# Nanobody side chains at the surface of a GGDEF domain-containing protein

The target is a GGDEF domain-containing protein from Pseudomonadota.

Target sequence: MAGEPGGTLRDITQRKQLEEEVQQLAFYDPLTQLPNRRLLNDRLSQTLARARRAQSRMALMFIDLDKFKAINDQHGHEAGDWVLQTVAQRIKSCLRASDTAARVGGDEFLVILPDIQSSEDALAVAEKIRMELQQPFVSPNQLLLHASSSIGVAIYPDHANTEQDLLRLGDRAMYRAKTLGGNAALLCALNGEPQDTD

Starting nanobody: QVQLQESGGGLVQAGGSLRLSCAASGTILSILRSGWYRQAPGKEREFVAAINAYGEIKYADSVKGRFTISRDNAKNTVYLQMNSLKPEDTAVYYCAVDHYNHLDEDDADYWGQGTQVTVSS

The two are predicted to dock like this:
């Protein structure tokens, strides 16, 4: 044995592979390989702290696929999984390297946009994502599927000053887009949301 | 900091009822998704029921018709009423919350310590 505490060369390689798998399961969604909710929350905290120090803007975006359950019901879970993977790829194609996209469950995705110039810039990115997700999905089995998205956007400091308020207001804007018929990107409306006094 | 405290577990005969409570501090449950999950020995944690900020509710198929989730906003407490209990309902039951309002999820941001429910035959 040549100076390898804890095992042979093959043993070290197996340990390193296991460590990488644990990190992937801990922080990344196995279907889409996007950050999961844990990594998203960490990135959100970091991004908000940096925005406060730099007195800059950041955006949090909630993305929900319209009628995704129907895709699973009509075409099975393999088709739904493929749609989610394609959605992840299309969302990422709209983003910069400094941006974060995450899948936080089911058909719900979040995006963090650090260092934006205005709320209009964030909404433009959301609209780009909406248009990409509206494009037809052609599965490996040549199945043609259609989907759309409901997107809500909240901005620090314009709409919210805390992590919890960014999450709440972004989600509410997304929910409004859903209830108005879907296939829409909405900016959070501070005037229409009473401030919490309780 | 968010804290969740479950109560209401215990030993009950099959066919009986229990009501679990989860009292929250450091947050307001009416703006969150609240869920109940359970874990039997040697099994993975499984979803039981959830209620989101918009009042939408979902149940696992194994408990539909027998369990009811509800929320009392004035008491900042979420409940799980469990009726017609079966031995297979024996598990540690966990209350959990987060800001992501979809209803069917294995994970959450904040978890209680759990309460034991044991259903004897």
């Amino acid at each position: 044995m040549a100076g390898e505490p804890g095992g042979t060369l093959r043993d070290i390689t197996q340990r390193k592979q296991l460590e990488e798998e644990v990190q992937q399961l801990a922080f990344y969604d196995p279907l889409t390989q996007l950050p999961n909710r844990r990594l998203l929350n960490d990135r959100l905290s970091q991004t908000l702290a940096r925005a406060r120090r730099a007195q800059s803007r950041m955006a949090l975006m909630f993305i929900d696929l319209d009628k995704f359950k129907a895709i699973n019901d009509q075409h099975g879970h393999e088709a739904g999984d493929w749609v989610l993977q394609t959605v992840a790829q299309r969302i990422k194609s709209c983003l910069r390297a400094s941006d974060t996209a995450a899948r936080v469950g089911g058909d719900e995705f979040l995006v963090i946009l650090p260092d934006i110039q205005s709320s209009e810039d964030a909404l433009a990115v959301a609209e780009k994502i909406r248009m990409e997700l509206q494009q037809p999905f052609v599965s490996p089995n040549q199945l043609l599927l259609h989907a759309s998205s409901s997107i809500g956007v909240a901005i620090y400091p314009d709409h919210a000053n805390t992590e919890q308020d960014l999450l709440r207001l972004g989600d509410r804007a997304m929910y409004r887009a859903k209830t108005l018929g879907g296939n829409a990107a909405l900016l959070c409306a501070l005037n229409g949301e009473p401030q919490d006094t309780d | 900091q968010v804290q969740l405290q479950e109560s209401g577990g215990g030993l009950v005969q099959a066919g009986g009822s229990l009501r679990l409570s989860c009292a929250a501090s450091g947050t307001i449950l009416s703006i969150l998704r609240s869920g109940w999950y359970r874990q039997a020995p040697g099994k993975e944690r499984e979803f039981v029921a959830a209620i989101n900020a918009y009042g939408e509710i979902k149940y696992a198929d194994s408990v539909k018709g027998r369990f009811t989730i509800s929320r009392d906003n004035a008491k900042n407490t979420v409940y799980l009423q469990m009726n017609s209990l079966k031995p297979e309902d024996t598990a540690v039951y966990y209350c959990a919350v987060d800001h992501y309002n979809h209803l069917d999820e294995d994970d959450a941001d904040y978890w209680g310590q759990g309460t034991q429910v044991t259903v004897s035959s």

Every structure and binding effect described here is computed, not measured.

## CDR3 and the flanking loops

The first design combines Asp98Tyr and Ala108Gln in CDR3 (numbered sequentially along the chain) and is predicted to diminish binding sharply. In the starting nanobody, which remains the baseline, Asp98 forms a salt bridge with target Arg37, while Ala108 only grazes it. Losing that charge pair is a plausible cause, but the variant cannot be placed reliably on the target.

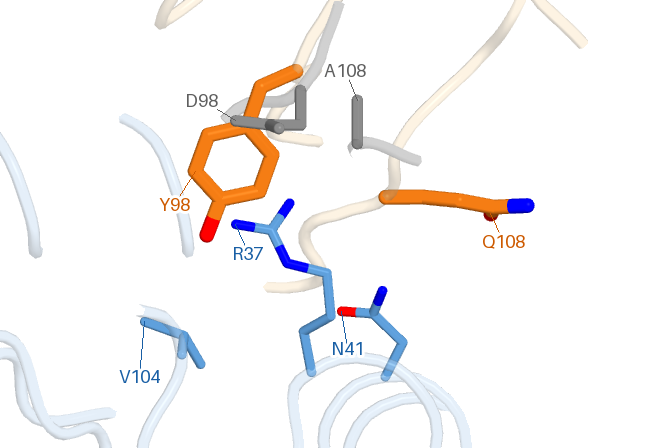
Asp98Tyr and Ala108Gln near target Arg37, Asn41 and Val104, overlaid on the baseline pose, with old side chains gray, new ones orange and target residues blue. Throughout, dashed lines are the polar contacts of just the one model drawn; the text follows the consensus of the predictions, so the two can differ.

Ile31Trp, alone in CDR1, is expected to hurt badly. Binder Ile31 rests against target Arg168. The larger indole may be hard to accommodate in this baseline, though no dependable model shows where it goes.

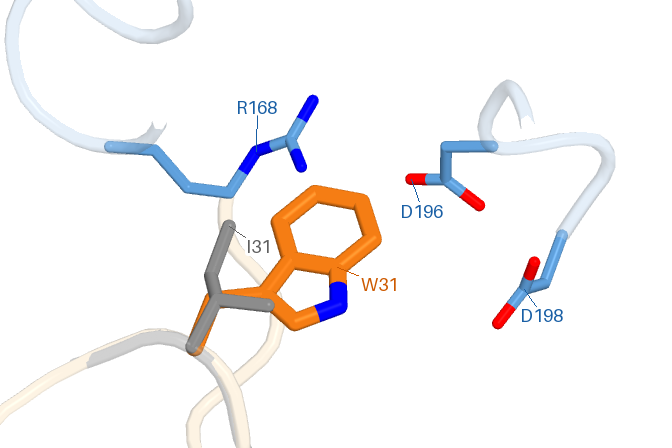
Ile31Trp overlaid near target Arg168, Asp196 and Asp198.

Pairing Tyr100His with Asp109Trp in CDR3 is predicted to diminish binding greatly. Binder Tyr100 lies against target Arg37 and a hydrophobic patch of Phe62, Val104, Leu110 and Leu167, and both replaced residues hydrogen-bond to target Asn41. The new contacts are uncertain, but the smaller, more polar histidine probably covers this patch poorly.

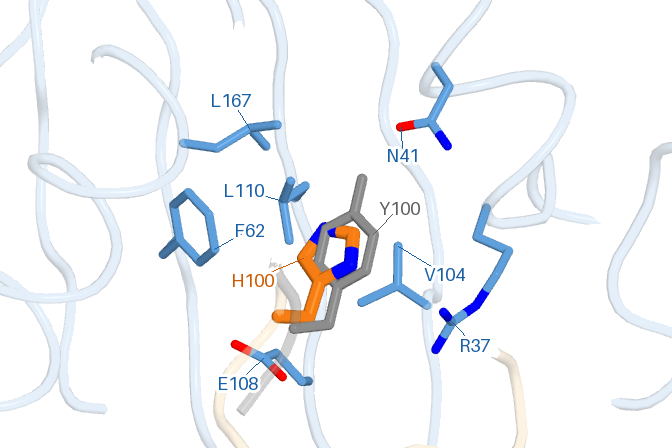
Tyr100His overlaid among target Arg37, Asn41, Phe62, Val104 and Leu110.

In CDR2, Tyr54Gln with Glu56Leu is expected to hurt severely. Both original side chains touch target Tyr175; binder Glu56 also hydrogen-bonds to it, and binder Tyr54 to target Asp171. No credible binding mode emerges, perhaps because the pair removes both an aromatic ring and a hydrogen-bonding carboxylate.

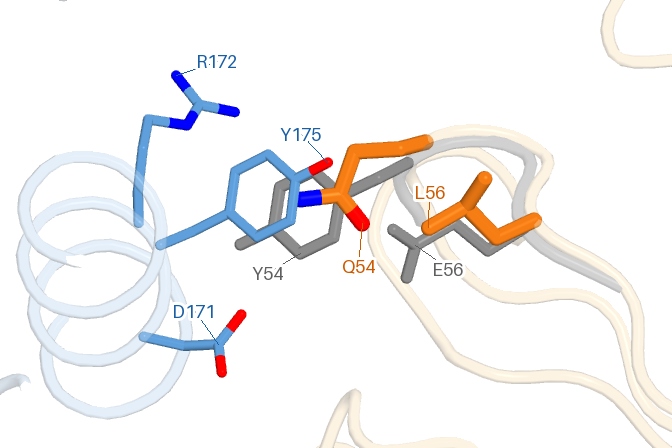
Tyr54Gln and Glu56Leu overlaid beside target Asp171, Arg172 and Tyr175.

The CDR3 changes His99Phe and Asn101Glu are predicted to diminish binding steeply. Binder His99 sits on target Gln164 and Leu167, and binder Asn101 hydrogen-bonds to target Asp171. Glutamate could repel that aspartate, although the new model is too uncertain to show it.

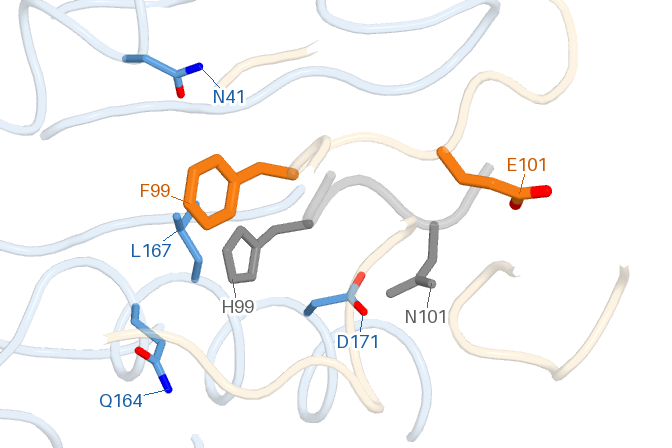
His99Phe and Asn101Glu with target Asn41, Gln164, Leu167 and Asp171.

A design carrying Asn101Tyr and Asp109Pro is expected to hurt greatly. It replaces the side chains that hydrogen-bond to target Asp171 and Asn41, and its own placement is unresolved. Tyrosine's bulk or proline's backbone constraint could also distort CDR3.

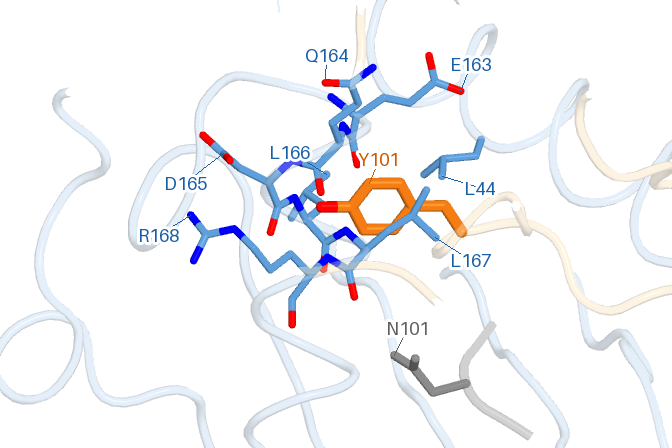
Asn101Tyr overlaid near target Gln164, Leu167 and Arg168.

Together, Tyr100Arg and Asp107Gln are predicted to diminish binding drastically. Binder Asp107 lies against target Arg37 and forms a salt bridge with target Arg38. The variant's contacts are unknown, but adding a positive charge and removing a negative one seems ill suited to these arginines.

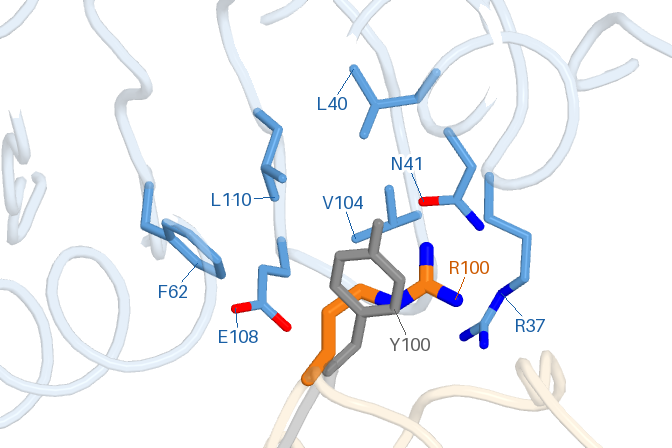
Tyr100Arg overlaid among target Arg37, Leu40, Phe62 and Val104.

Ile31Leu with Tyr54Asp is expected to hurt heavily. The old residues meet target Arg168, Asp171 and Tyr175, and the new ones cannot be located with confidence. Leucine is a mild change, whereas aspartate trades a ring for a charge that target Asp171 may repel; neither is tested alone.

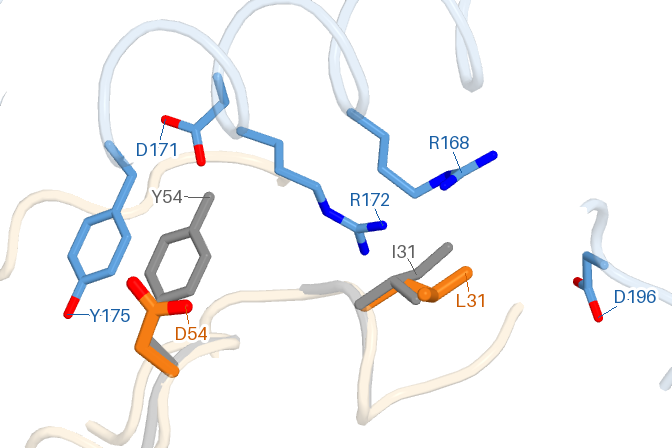
Ile31Leu and Tyr54Asp overlaid near target Arg168, Asp171 and Tyr175.

## Around target Gly105 and Asp171

His102Val in CDR3 is predicted to boost binding strongly. Histidine contacts target Gly105, and valine keeps that contact while adding target Glu108. Glycine leaves the backbone exposed, so a compact side chain may let the binder loop settle closer to it. This design becomes the baseline.

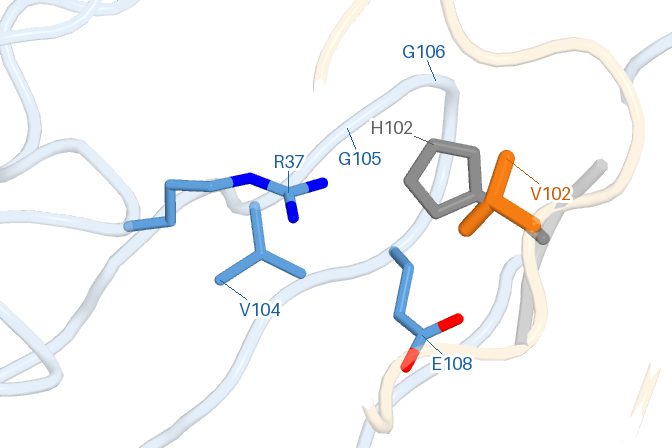
His102Val beside target Val104, Gly105, Gly106 and Glu108.

Adding Tyr54His in CDR2 and Glu105Val in CDR3 is expected to help. Histidine retains tyrosine's hydrogen bond to target Asp171 and its packing against Asp171, Arg172 and Tyr175, but not its bonds to the target backbone. Binder Val105 still touches target Gly105, without glutamate's bond to the backbone of target Gly106.

Elsewhere, binder Asn101 gains contact with target Met174, and binder Val102 a backbone hydrogen bond to target Glu108. The benefit may therefore come from how CDR3 settles. Both changes enter the baseline, their separate effects unknown.

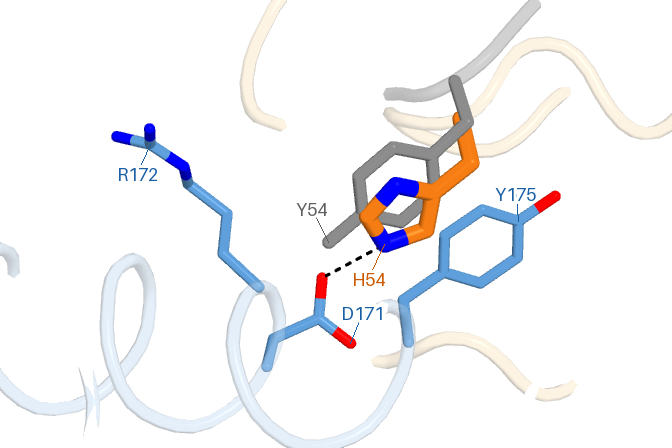
Tyr54His against target Asp171, Arg172 and Tyr175.

## The hydrophobic patch and its neighbours

His99Thr with Tyr100Lys is predicted to diminish binding severely. In the baseline, binder His99 meets target Gln164 and Leu167, while binder Tyr100 covers target Arg37, Leu40, Phe62, Val104 and Leu110. The variant has no trustworthy pose; a short polar residue and a flexible cation are probably poor substitutes for these rings.

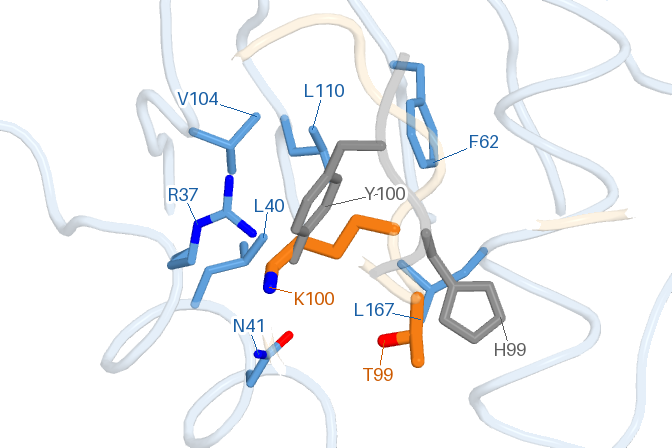
His99Thr and Tyr100Lys overlaid near target Arg37, Phe62, Leu110 and Leu167.

Tyr100Arg, now with Asp107His, is expected to hurt badly. Binder Asp107 only brushes target Arg37 in this baseline, so suspicion falls on the charge introduced at the hydrophobic patch. The new geometry is too doubtful to confirm that.

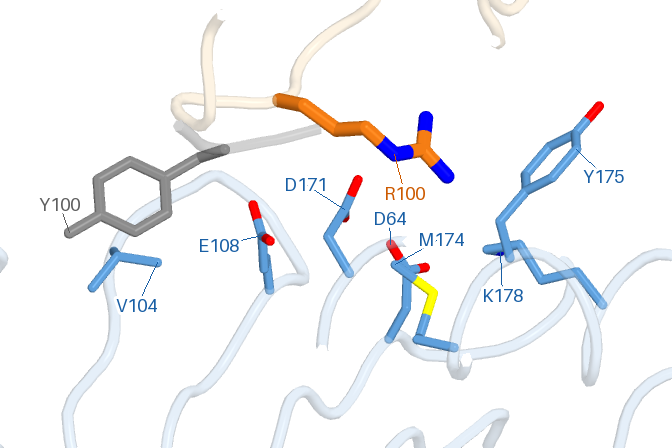
Tyr100Arg with target Asp64, Glu108, Asp171 and Met174.

Combining Ile31Trp with Tyr100Phe is predicted to boost binding, and both changes join the baseline. Binder Trp31 keeps the contact with target Arg168. Binder Phe100 stays on target Arg37, Leu40, Val104 and Leu110, giving up Phe62 and the hydrogen bond to Asn41. Binder Asn101 gains a hydrogen bond to target Glu108 but leaves target Met174, and binder Val105 leaves target Gly105.

The ring at position 100 thus seems to matter more than its hydroxyl. Since Ile31Trp alone is strongly disfavored in the starting nanobody, either the altered surroundings accommodate it or Phe100 outweighs its cost.

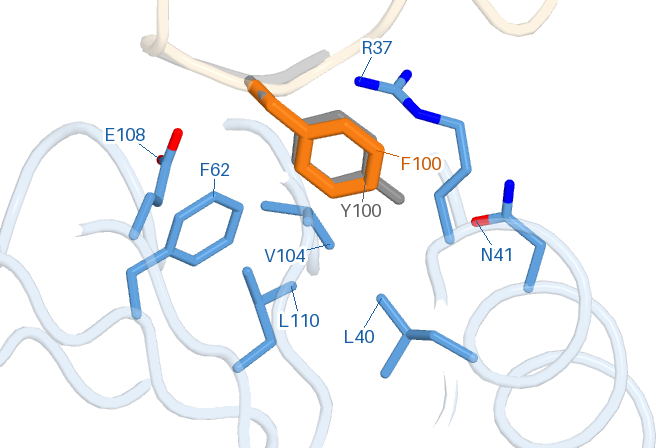
Tyr100Phe among target Arg37, Leu40, Asn41, Val104 and Leu110.

## The target's glycine turn and Gln164–Arg168 helix face

Trp31Asn plus Val102Tyr is expected to hurt, leaving the baseline in place. Binder Asn31 still meets target Arg168. Binder Tyr102 keeps valine's contacts with target Gly105 and Glu108 and also reaches Gly106. These contacts do not explain the decline, though less surface at position 31 or more bulk at 102 could.

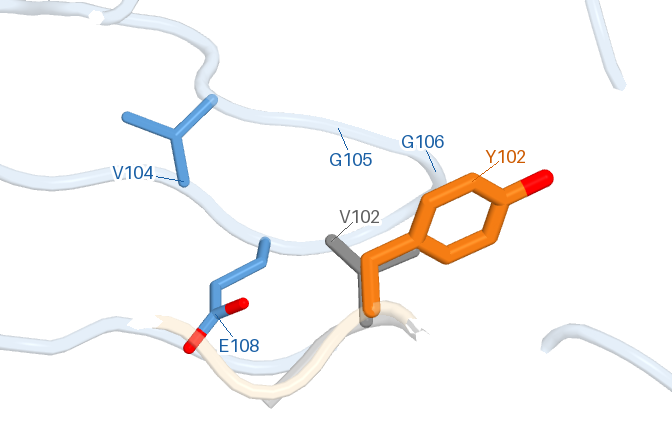
Val102Tyr beside target Val104, Gly105, Gly106 and Glu108.

With Gly55Lys and Val102Ser, predicted binding is essentially unchanged, and neither is kept. Binder Gly55 in CDR2 has no lasting target contact, whereas lysine forms a salt bridge with target Asp198. Serine preserves valine's contacts, and binder Val105 returns to target Gly105. A salt bridge to the target's possibly mobile last residue may be worth little, or the changes may offset each other.

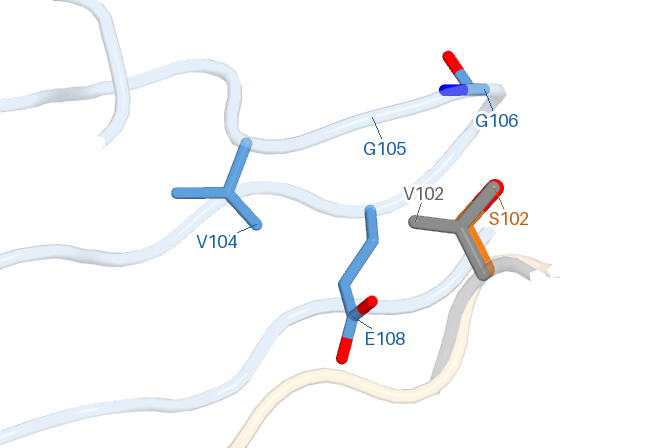
Val102Ser beside target Val104, Gly105, Gly106 and Glu108.

On its own, His99Val is predicted to diminish binding greatly and is not kept. Valine retains the contact with target Leu167 but loses Gln164. Binder Asn101 and Val102 lose hydrogen bonds to target Glu108, and binder Asp109 loses its salt bridge to target Arg37, although binder Asp107 gains a backbone hydrogen bond there. These scattered effects suggest that His99 helps position all of CDR3.

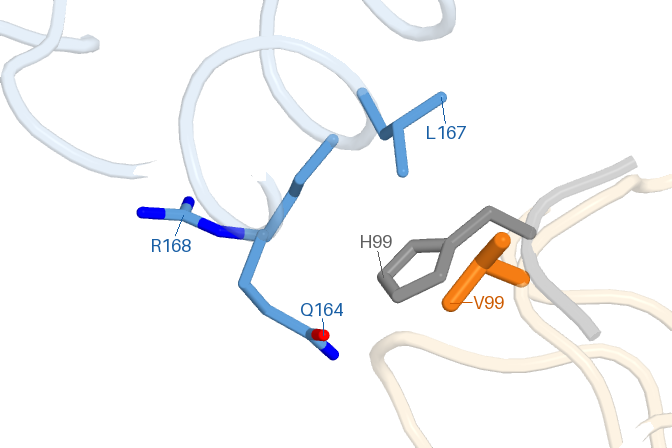
His99Val near target Gln164, Leu167 and Arg168.

## The edge of CDR1

Ser30Thr is expected neither to help nor to hurt appreciably, and the baseline stands. Serine only skims target Thr197 and threonine makes no persistent contact, consistent with a peripheral position.

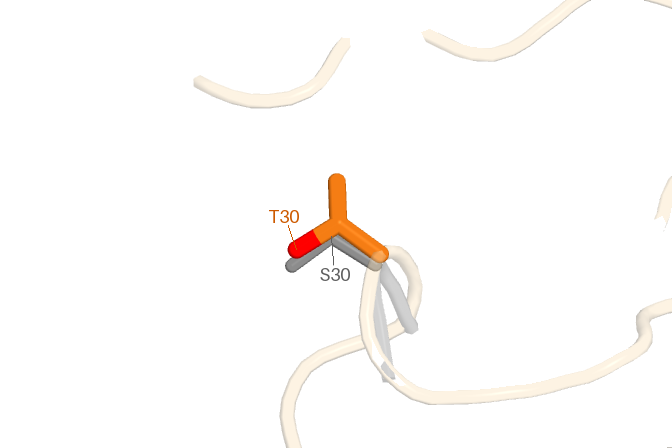
Ser30Thr, with no target residue close enough to draw.

## The interface as a whole

The best design carries Ile31Trp, Tyr54His, Tyr100Phe, His102Val and Glu105Val. Together they are predicted to boost binding greatly over the start, and the interface is modelled with confidence.

Its sequence: QVQLQESGGGLVQAGGSLRLSCAASGTILSWLRSGWYRQAPGKEREFVAAINAHGEIKYADSVKGRFTISRDNAKNTVYLQMNSLKPEDTAVYYCAVDHFNVLDVDDADYWGQGTQVTVSS

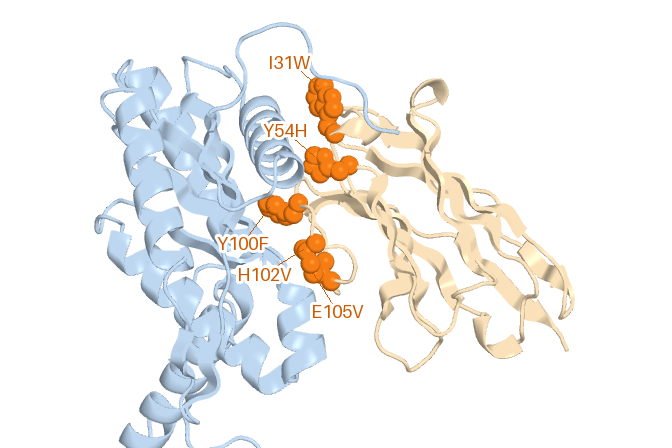
The whole complex, with the target pale blue, the binder pale orange and side chains that differ from the start as orange spheres.

The predictions favor a binder built around CDR3. It presents an uncharged aromatic ring at position 100 to target Leu40, Val104 and Leu110, and histidine at 99 to target Gln164 and Leu167. Asparagine at 101 hydrogen-bonds to target Glu108 and Asp171, while a compact residue such as valine at 102 fits against target Gly105. Binder aspartates at 98, 107 and 109 complement target Arg37 and Arg38. On the flanks, the best design places a hydrogen-bonding ring, His54, against target Asp171 and Tyr175, and Trp31 against target Arg168, though tryptophan's own value is uncertain.

The models most directly disfavor valine at binder position 99. With evidence only from paired changes, they also argue against histidine or positive charge at 100, acids facing target Asp171, and removal of those CDR3 aspartates. Bulky rings at 102 appear unfavorable too, and an added salt bridge at the target's terminus brings no clear predicted gain.